Biochemist: The target is an acyltransferase from Lachnospiraceae, possibly just one domain of it, and the binder is an antibody Fv.

Target sequence: MTTGPCYIKIIENAKCRIGDKVFMNHNCSITCAKEITIGGNCNLANNIVIVDHDHNIGDTGVVAGLNSKLIYIGNNVWIGANVTILKGVIIGDDAIVAAGAVVRQDIPNCEIWGGVPARKICKLGERYVN

Starting heavy chain (HC) and light chain (LC): VH: EVQLQESGPSLVKPSQTLSLTCSVTGDSISDDSLSWIRKFPGNKLEYMGYIDQNGNTYYHPSLKSRISITRDTSKNQHYLQLSSVTTEDTATYYCANENMSYWGEGTLVTVSA VL: DIVLTQSPATLSVTPGDSVSLSCRASQSVRNSLHWYQQKSHESPRLLIKYAKFLASGIPSRFSGSGSGTDFTLSINSVETEDFGMYFCQQSDSNPYTFGGGTKLEIK

Predicted complex (target, then binder):
Amino acid sequence: MTTGPCYIKIIENAKCRIGDKVFMNHNCSITCAKEITIGGNCNLANNIVIVDHDHNIGDTGVVAGLNSKLIYIGNNVWIGANVTILKGVIIGDDAIVAAGAVVRQDIPNCEIWGGVPARKICKLGERYVN
Amino acid sequence: EVQLQESGPSLVKPSQTLSLTCSVTGDSISDDSLSWIRKFPGNKLEYMGYIDQNGNTYYHPSLKSRISITRDTSKNQHYLQLSSVTTEDTATYYCANENMSYWGEGTLVTVSA
Amino acid sequence: DIVLTQSPATLSVTPGDSVSLSCRASQSVRNSLHWYQQKSHESPRLLIKYAKFLASGIPSRFSGSGSGTDFTLSINSVETEDFGMYFCQQSDSNPYTFGGGTKLEIK
């Protein structure tokens, strides 16, 4: 389900899978050159960018070809507005990504991450232990 | 890319405090969360705890009364202290980044009279 | 604490064989199960993250499967550099825990 226009581009034989009960707000952009999976019950706020590749860099700048690594987003993930998810990232179940983050590392289950680049803010339930 | 190196004494006497340093070098994630793990004789691995980028710590419940994990972000160093050691604390000690994709070389610490 | 039980404890094989190593968790760890290799005199090396995703630089002859409580590491056509210890580790719940390991050795 989406509340407005979203852009999904799949290059050649790339695979993009979106699970059940995924909500996407407007202006989300998914560009898939290898493989992007989004699990069920995820909530994606507006202006999210998910890209599983970047261009190769040669001695004089950008050159032909793509450097692609799959992206996997688990179940029940909340992704805040204006988040960018970069190639190779694995986001665990029940994770929360704060608005404006640039995610270039894996996010474990049940953790809140934010910032540029995204870093751990806390793990859900840890306040209860200490 | 990221390099981790443990340092400290290789021999510690019982009842003393074991103190180790983890030095982190490399590109972009050198001051992220850091974990301490130890490997006992017999290949048993134990996760000891971590410190995150905000200075918050988690300690294994069995070690909580004896362990301290701290850091100095200006030196890119993390520290492990384990007080009141016994011969059962003899192990190879490792530091690793939070997702344990990069590990230090490990340092053997022997607790012996 | 979540107990991870690895089997077999030792697996003797000839290079070229294909093998499977088992890790069973005492309760569900969802997909938060990771596999490490440790060769003699080396540090652990991450092989598989989140049950099935290859870590950077790991050969495609390694693969992982499973979820919940039952997990498998597979090595298709074992090479001589693959001999050593293999550990599973869960990051679903604190404290993180490791399995007891499987030794892969030459027959």
């Amino acid at each position: 389900m989406t509340t407005g226009p979203c852009y999904i581009k799949i290059i050649e034989n790339a695979k993009c899978r979106i699970g059940d009960k995924v909500f996407m707000n407007h202006n989300c952009s998914i560009t898939c050159a290898k493989e992007i999976t989004i699990g069920g019950n995820c909530n994606l706020a507006n202006n999210i960018v998910i890209v599983d590749h970047d261009h190769n860099i040669g001695d004089t700048g950008v050159v032909a070809g793509l450097n692609s690594k799959l992206i996997y987003i688990g179940n029940n993930v909340w992704i805040g507005a204006n988040v960018t998810i970069l190639k190779g990232v694995i986001i665990g179940d029940d994770a929360i990504v704060a608005a404006g983050a640039v995610v270039r590392q894996d996010i474990p289950n049940c953790e809140i991450w934010g910032g540029v680049p995204a870093r751990k803010i806390c793990k859900l339930g840890e306040r209860y232990v200490n | 890319e990221v390099q981790l190196q443990e340092s400290g004494p290789s021999l510690v006497k019982p009842s003393q405090t074991l103190s180790l340093t983890c030095s982190v070098t490399g590109d972009s994630i050198s001051d992220d969360s850091l974990s301490w793990i130890r490997k006992f004789p017999g290949n048993k691995l134990e996760y000891m705890g971590y410190i995150d980028q905000n200075g918050n710590t988690y300690y294994h419940p069995s070690l909580k009364s004896r362990i301290s994990i701290t850091r100095d972000t200006s030196k890119n160093q993390h520290y492990l202290q384990l007080s009141s050691v016994t011969t059962e604390d003899t192990a190879t000690y490792y530091c690793a980044n939070e997702n344990m994709s990069y590990w230090g070389e490990g340092t053997l610490v022997t607790v012996s009279a | 604490d979540i107990v991870l039980t690895q089997s077999p404890a030792t697996l003797s094989v000839t290079p070229g064989d294909s093998v499977s190593l088992s890790c069973r968790a005492s309760q569900s760890v969802r997909n938060s199960l990771h596999w490490y290799q440790q060769k003699s005199h080396e540090s652990p090396r991450l092989l598989i993250k989140y049950a099935k995703f290859l870590a950077s630089g790991i050969p495609s002859r390694f693969s992982g499967s499973g979820s919940g409580t039952d997990f498998t590491l597979s090595i298709n056509s074992v090479e001589t550099e693959d001999f050593g210890m293999y550990f599973c580790q869960q990051s679903d719940s604190n404290p993180y825990t490791f399995g007891g390991g499987t030794k892969l050795e030459i027959k």

Where is the site?

Structural biologist: It spans strands and loops, including hydrophobic target residues L70, Y72, I90 and W113 and charged R104, D106, R119 and K120. Numbering is sequential along each chain. All structures and binding effects here are model predictions, so experiments might disagree.

Biochemist: The first step changes HC Q to Y at position 53 and LC F to N at position 53. The glutamine lies against target R119 and K120, hydrogen-bonding to the latter's backbone; the phenylalanine covers target L70, Y72 and I90. Would binding suffer?

Structural biologist: Yes, severely, in the prediction. No reliable complex emerges. Small, polar asparagine probably covers that hydrophobic patch poorly, though either replacement could be responsible.

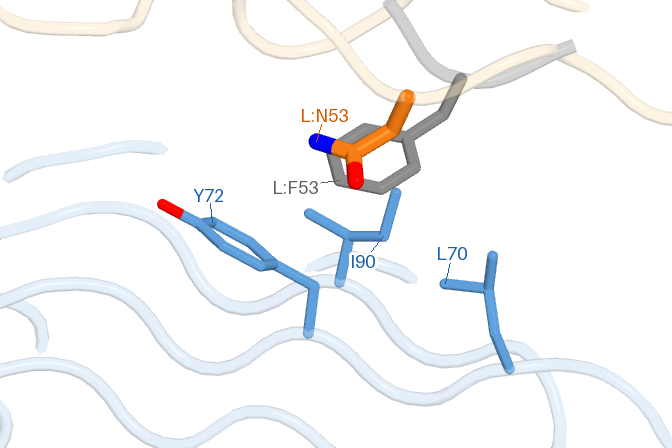
LC F to N at position 53 beside target L70, Y72 and I90, with the old side chain gray, the new orange and target residues blue. Here and below, any dashes link polar atoms that lie close in one sampled model; a bond that most other predictions lack is treated as absent in the text.

Biochemist: Next, HC E to I at position 98 and LC Y to E at position 50. The glutamate sits near like-charged target E111; the tyrosine rests on target I90 and D106. Would this variant improve on the running best?

Structural biologist: No, it's a large predicted setback, with no dependable placement. Putting an acid beside D106 may cost more than removing one near E111 gains.

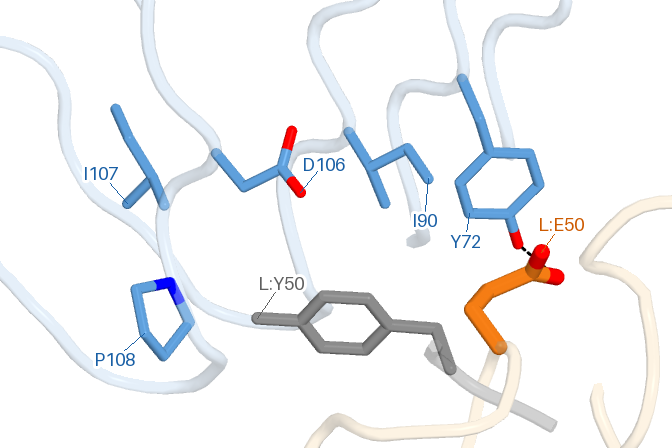
LC Y to E at position 50, with target I90 and D106.

Biochemist: Take HC S to T at position 30, which has no lasting contact, and HC Q to H at position 53, beside target R119 and K120. Does that favour binding or disfavour it?

Structural biologist: The prediction favours it, and both carry forward. HC T30 hydrogen-bonds to target R104, while HC H53 keeps the R119 contact and the K120 backbone bond. Adding a polar contact while preserving the old one plausibly helps.

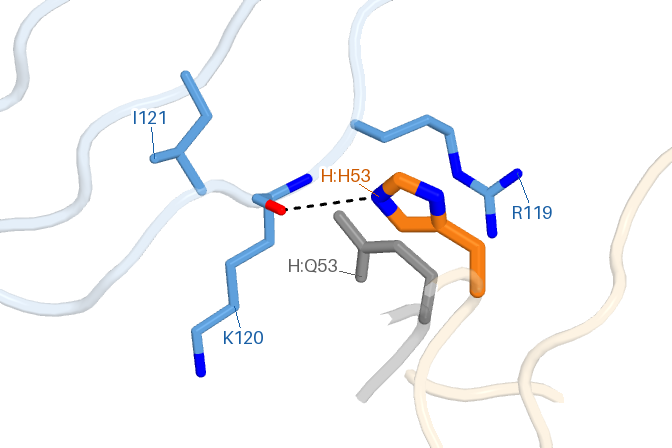
HC Q to H at position 53, with target R119 and K120.

Biochemist: Now HC D to W at position 31, which salt-bridges target R119, and HC H to G at position 53, which holds the K120 backbone. Is this variant worse than the running best?

Structural biologist: Yes, it's predicted to be worse. Neither new residue engages the target steadily. New LC hydrogen bonds to target N109 and K123 apparently don't compensate.

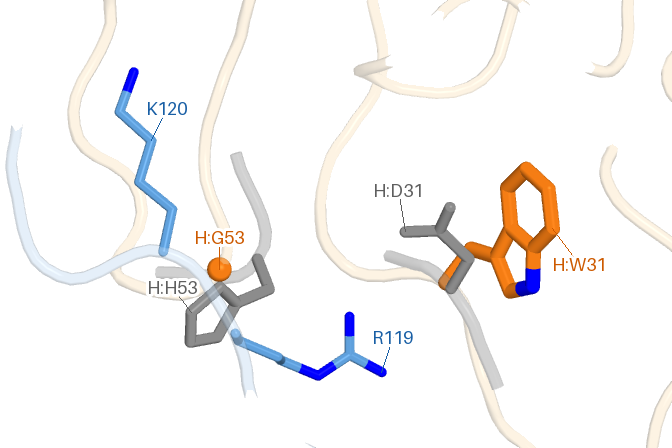
HC H to G at position 53 and D to W at position 31, with target R119 and K120.

Biochemist: Consider HC T to W at position 30, HC S to W at position 33 and LC F to Y at position 53. The threonine bonds to target R104, the serine has no regular partner, and the phenylalanine covers the hydrophobic patch. Would binding suffer?

Structural biologist: Yes, predicted binding falls sharply, and the Fv finds no convincing position. Two tryptophans might crowd CDR-H1, but I can't separate the replacements.

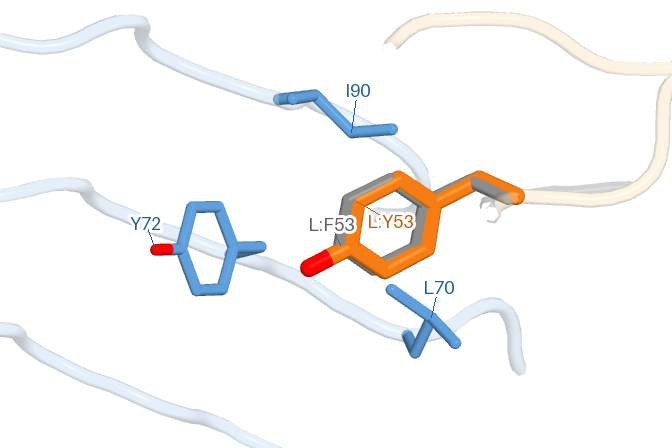
LC F to Y at position 53, with target L70, Y72 and I90.

Biochemist: What about HC S to Y at position 33, LC S to K at position 32 and LC F to N at position 53? Only the LC residues make steady contacts, with target N109 and the patch respectively. An improvement?

Structural biologist: No, a major computed setback, without a trustworthy complex. Asparagine on the patch is again suspect, as is enlarging both serines.

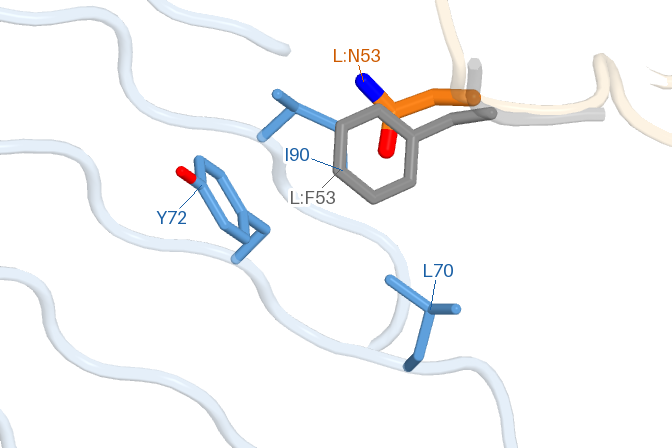
LC F to N at position 53, overlaid on the earlier design's pose, with target L70, Y72 and I90.

Biochemist: Then HC Y to D at position 50 and LC S to Y at position 32, which currently hydrogen-bond to target K120 and N109 respectively. Favourable or unfavourable?

Structural biologist: Strongly unfavourable, as modelled, and the binding arrangement is unresolved. Aspartate may be too short to reach K120, or tyrosine too bulky beside N109.

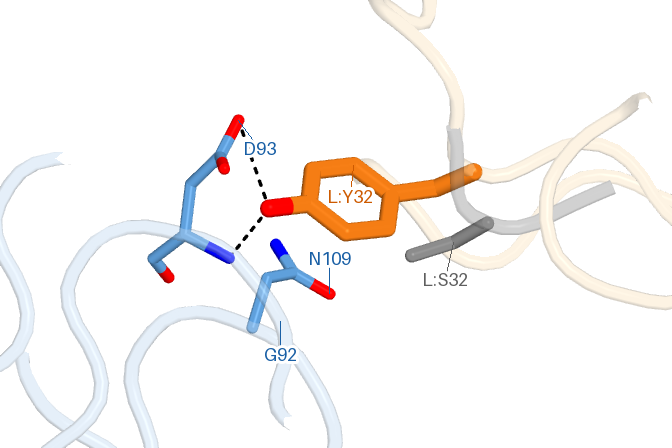
LC S to Y at position 32, with target G92, D93 and N109.

Biochemist: Suppose HC T to Y at position 30, LC S to G at position 32 and LC Y to I at position 50. The old residues meet target R104, N109, and I90 with D106, respectively. Worse than the running best?

Structural biologist: Yes, computed binding is worse, and the Fv shifts. HC Y30 only grazes target Q105, LC G32 hardly reaches N109, and LC I50 keeps I90 but loses D106. Those losses seem to outweigh new contacts from HC D27 and I29.

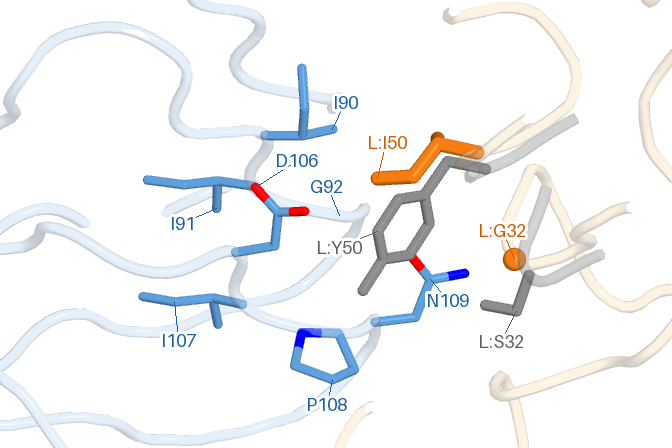
LC Y to I at position 50 and S to G at position 32, with target I90, D106 and N109.

Biochemist: The next step has HC D to E at position 32, LC F to Y at position 53 and LC S to Y at position 56. The aspartate currently lacks a steady partner, the phenylalanine covers the patch, and the serine brushes target K69. Would binding suffer?

Structural biologist: Yes, it's expected to. LC Y53 still covers the patch, LC Y56 still brushes K69, and HC E32 skims target Q105 and R119. These contacts don't explain the decline.

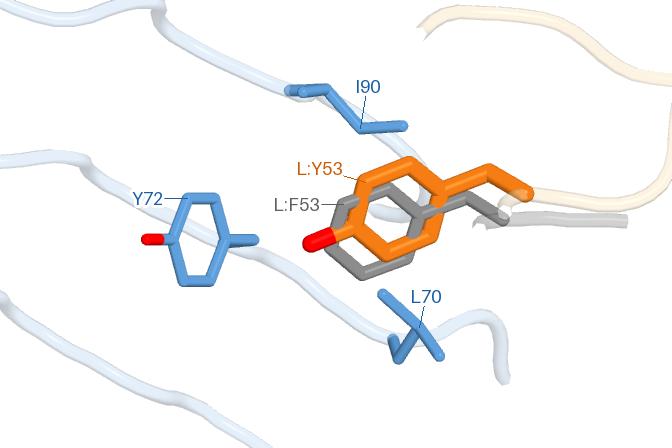
LC F to Y at position 53, with target L70, Y72 and I90.

Biochemist: How about HC N to H at position 99, which makes no stable contact, and LC D to E at position 92, which just reaches target N109 and K123? Would that beat the running best?

Structural biologist: Yes, a predicted improvement, and both are kept. HC H99 nestles against target Q105 and W113 and hydrogen-bonds to the D106 backbone. LC E92 bonds to N109, though HC Y50 loses its K120 bond. Histidine's combination of a flat ring and polar nitrogens probably suits this mixed surface.

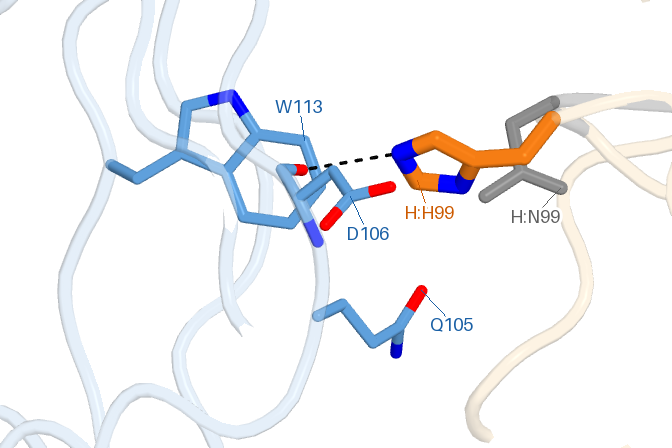
HC N to H at position 99, with target Q105, D106 and W113.

Biochemist: From there, take HC H to Y at position 99, amid those contacts, and LC R to M at position 30, which salt-bridges target D94 and leans on N109. Does that favour binding?

Structural biologist: It disfavours it, computationally. HC Y99 keeps W113 and gains target P108 and E111, but loses Q105 and the backbone bond. Uncharged methionine drops the salt bridge, and LC E92 lets go of N109. Either replacement could explain the result.

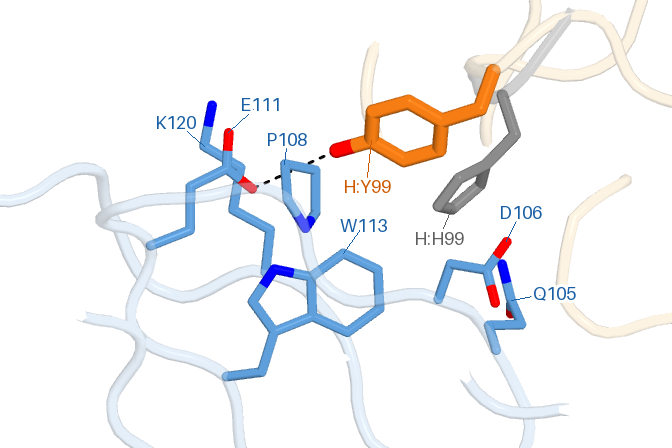
HC H to Y at position 99, with target Q105, D106, P108, E111 and W113.

Biochemist: Pair that same HC H to Y at position 99 with LC F to M at position 53, on the hydrophobic patch. Is that worse than the running best?

Structural biologist: Yes, far worse in the prediction. LC M53 retains the patch contacts, while HC Y99 meets P108 and W113 but again lacks the D106 backbone bond. That recurring loss suggests histidine fits better, although methionine may also match the patch less snugly.

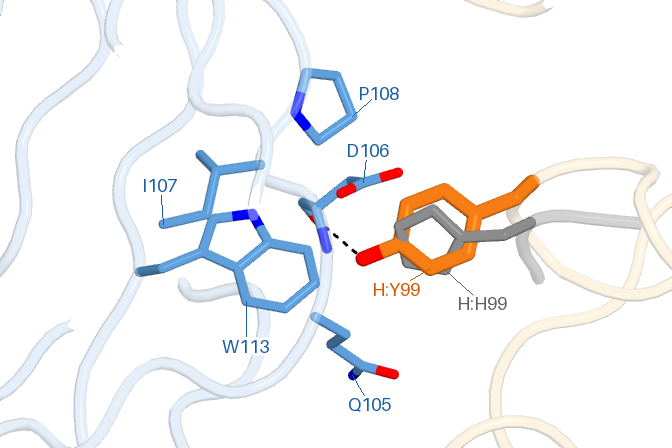
HC H to Y at position 99, with target Q105, D106, P108 and W113.

Biochemist: Now HC D to R at position 31, LC Y to L at position 50 and LC S to G at position 56. The old residues pair with target R119, rest on I90 and D106, and graze K69, respectively. Would binding suffer?

Structural biologist: Yes, heavily, as modelled. HC R31 and LC G56 have no steady partners, and LC L50 makes only glancing contact. HC H99 loses Q105 and its backbone bond, despite gains at HC D27 and I29. Repulsion from R119 and the missing tyrosine ring are both plausible causes.

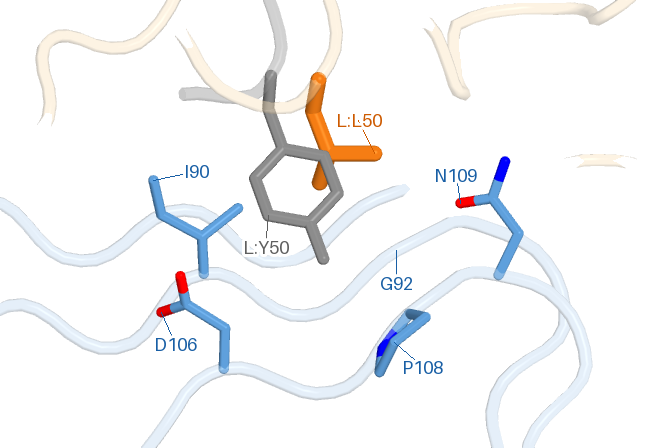
LC Y to L at position 50, with target I90, G92, D106 and N109.

Biochemist: Consider three HC replacements: L to W at position 34, N to R at position 56 and E to G at position 98. Only the glutamate touches the target, lightly, at W113 and K120. An improvement on the running best?

Structural biologist: Yes, predicted binding improves, and all three stay. HC W34 and G98 make no steady contact, and HC R56 only skims target K120, I121 and N130. However, HC D27 salt-bridges target R104, HC D31 meets P117 and HC D32 bonds to Q105, while LC E92 loses its N109 bond. The benefit may be indirect, through repositioning CDR-H1.

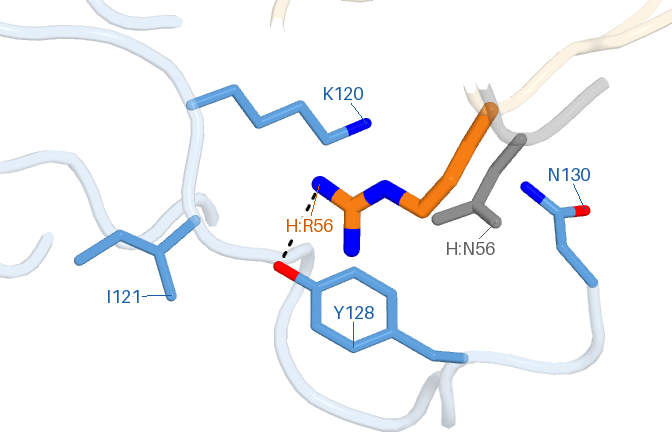
HC N to R at position 56, with target K120, I121 and N130.

Biochemist: Next, LC S to D at position 32, which bonds to target N109, and LC E to L at position 92, whose backbone bonds to target K123. Favourable or unfavourable?

Structural biologist: Neither, the prediction suggests, so the running best stands. Both bonds persist, presumably because aspartate is small and polar, and a backbone bond needs no particular side chain.

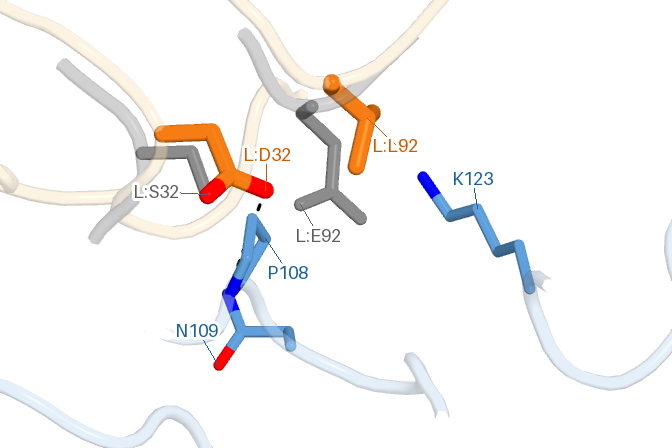
LC E to L at position 92 and S to D at position 32, with target N109 and K123.

Biochemist: Take HC D to Y at position 31, M to L at position 100 and S to T at position 101. The aspartate meets target P117 and salt-bridges R119; the others lack steady contacts. Is this variant worse?

Structural biologist: No, it's predicted to be better, and all three carry forward. HC Y31 lies against P117 without the salt bridge, which is therefore dispensable here. Aromatic rings often stack well on proline, but HC L100 and T101, still without steady contacts, could contribute indirectly.

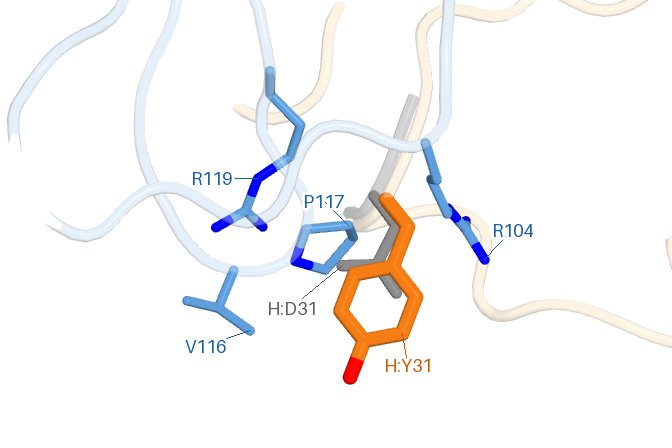
HC D to Y at position 31, with target P117 and R119.

Biochemist: What of HC Y to W at position 31, LC F to D at position 53 and LC A to Q at position 55? The tyrosine rests on target P117, the phenylalanine covers the patch, and the alanine has no lasting partner. Would binding suffer?

Structural biologist: Yes, the predicted loss is large, with no credible complex. A charge on the hydrophobic patch is my main suspect, though it isn't tested alone.

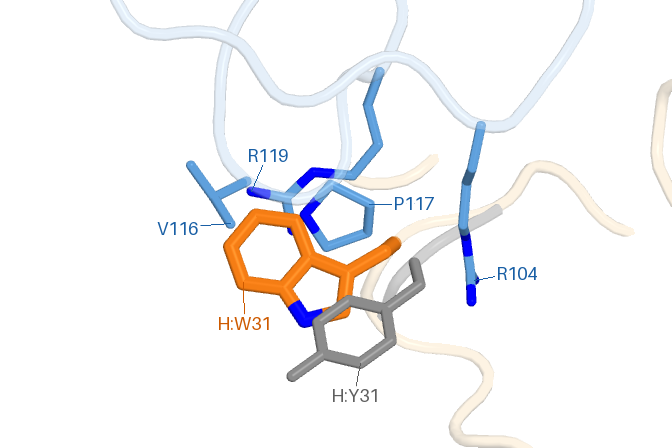
HC Y to W at position 31, overlaid on the earlier design's pose, with target P117 and R119.

Biochemist: Which design comes out best overall?

Structural biologist: The one completed by HC Y31, L100 and T101. It also carries HC T30, W34, H53, R56, G98 and H99, and LC E92. It is predicted to bind far better than the start, with a confidently modelled interface.

Its sequence: VH: EVQLQESGPSLVKPSQTLSLTCSVTGDSITYDSWSWIRKFPGNKLEYMGYIDHNGRTYYHPSLKSRISITRDTSKNQHYLQLSSVTTEDTATYYCANGHLTYWGEGTLVTVSA VL: DIVLTQSPATLSVTPGDSVSLSCRASQSVRNSLHWYQQKSHESPRLLIKYAKFLASGIPSRFSGSGSGTDFTLSINSVETEDFGMYFCQQSESNPYTFGGGTKLEIK

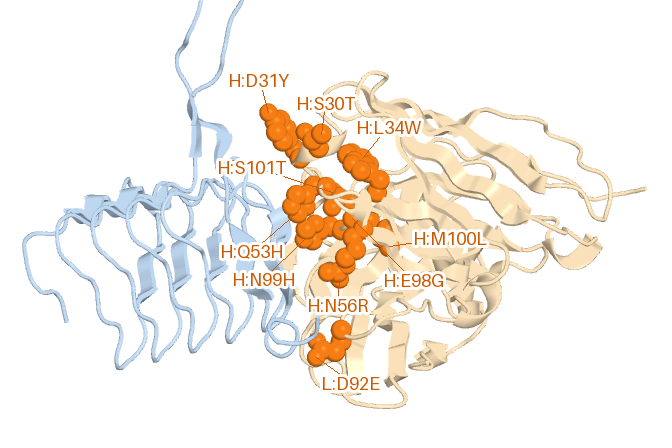
The whole final complex, target pale blue and binder pale orange, with side chains that differ from the start as orange spheres.

Biochemist: So what does this target want?

Structural biologist: The predictions favour aromatic cover from LC F53 over target L70, Y72 and I90, and from LC Y50 over I90 and D106. LC K49 supplies a positive partner for D106, and a small polar residue at LC position 32 bonds to N109.

On the HC, they favour histidine at 99 against target Q105, D106 and W113, histidine at 53 by R119 and K120, and tyrosine at 31 on P117. HC D27 and D32 offer acidic partners to target R104 and Q105.

They argue against replacing either LC aromatic, especially with something polar or charged, against bulk at LC 32 or HC 30 and 33, and against tyrosine at HC 99. Every step combines replacements, so these individual preferences remain inferences.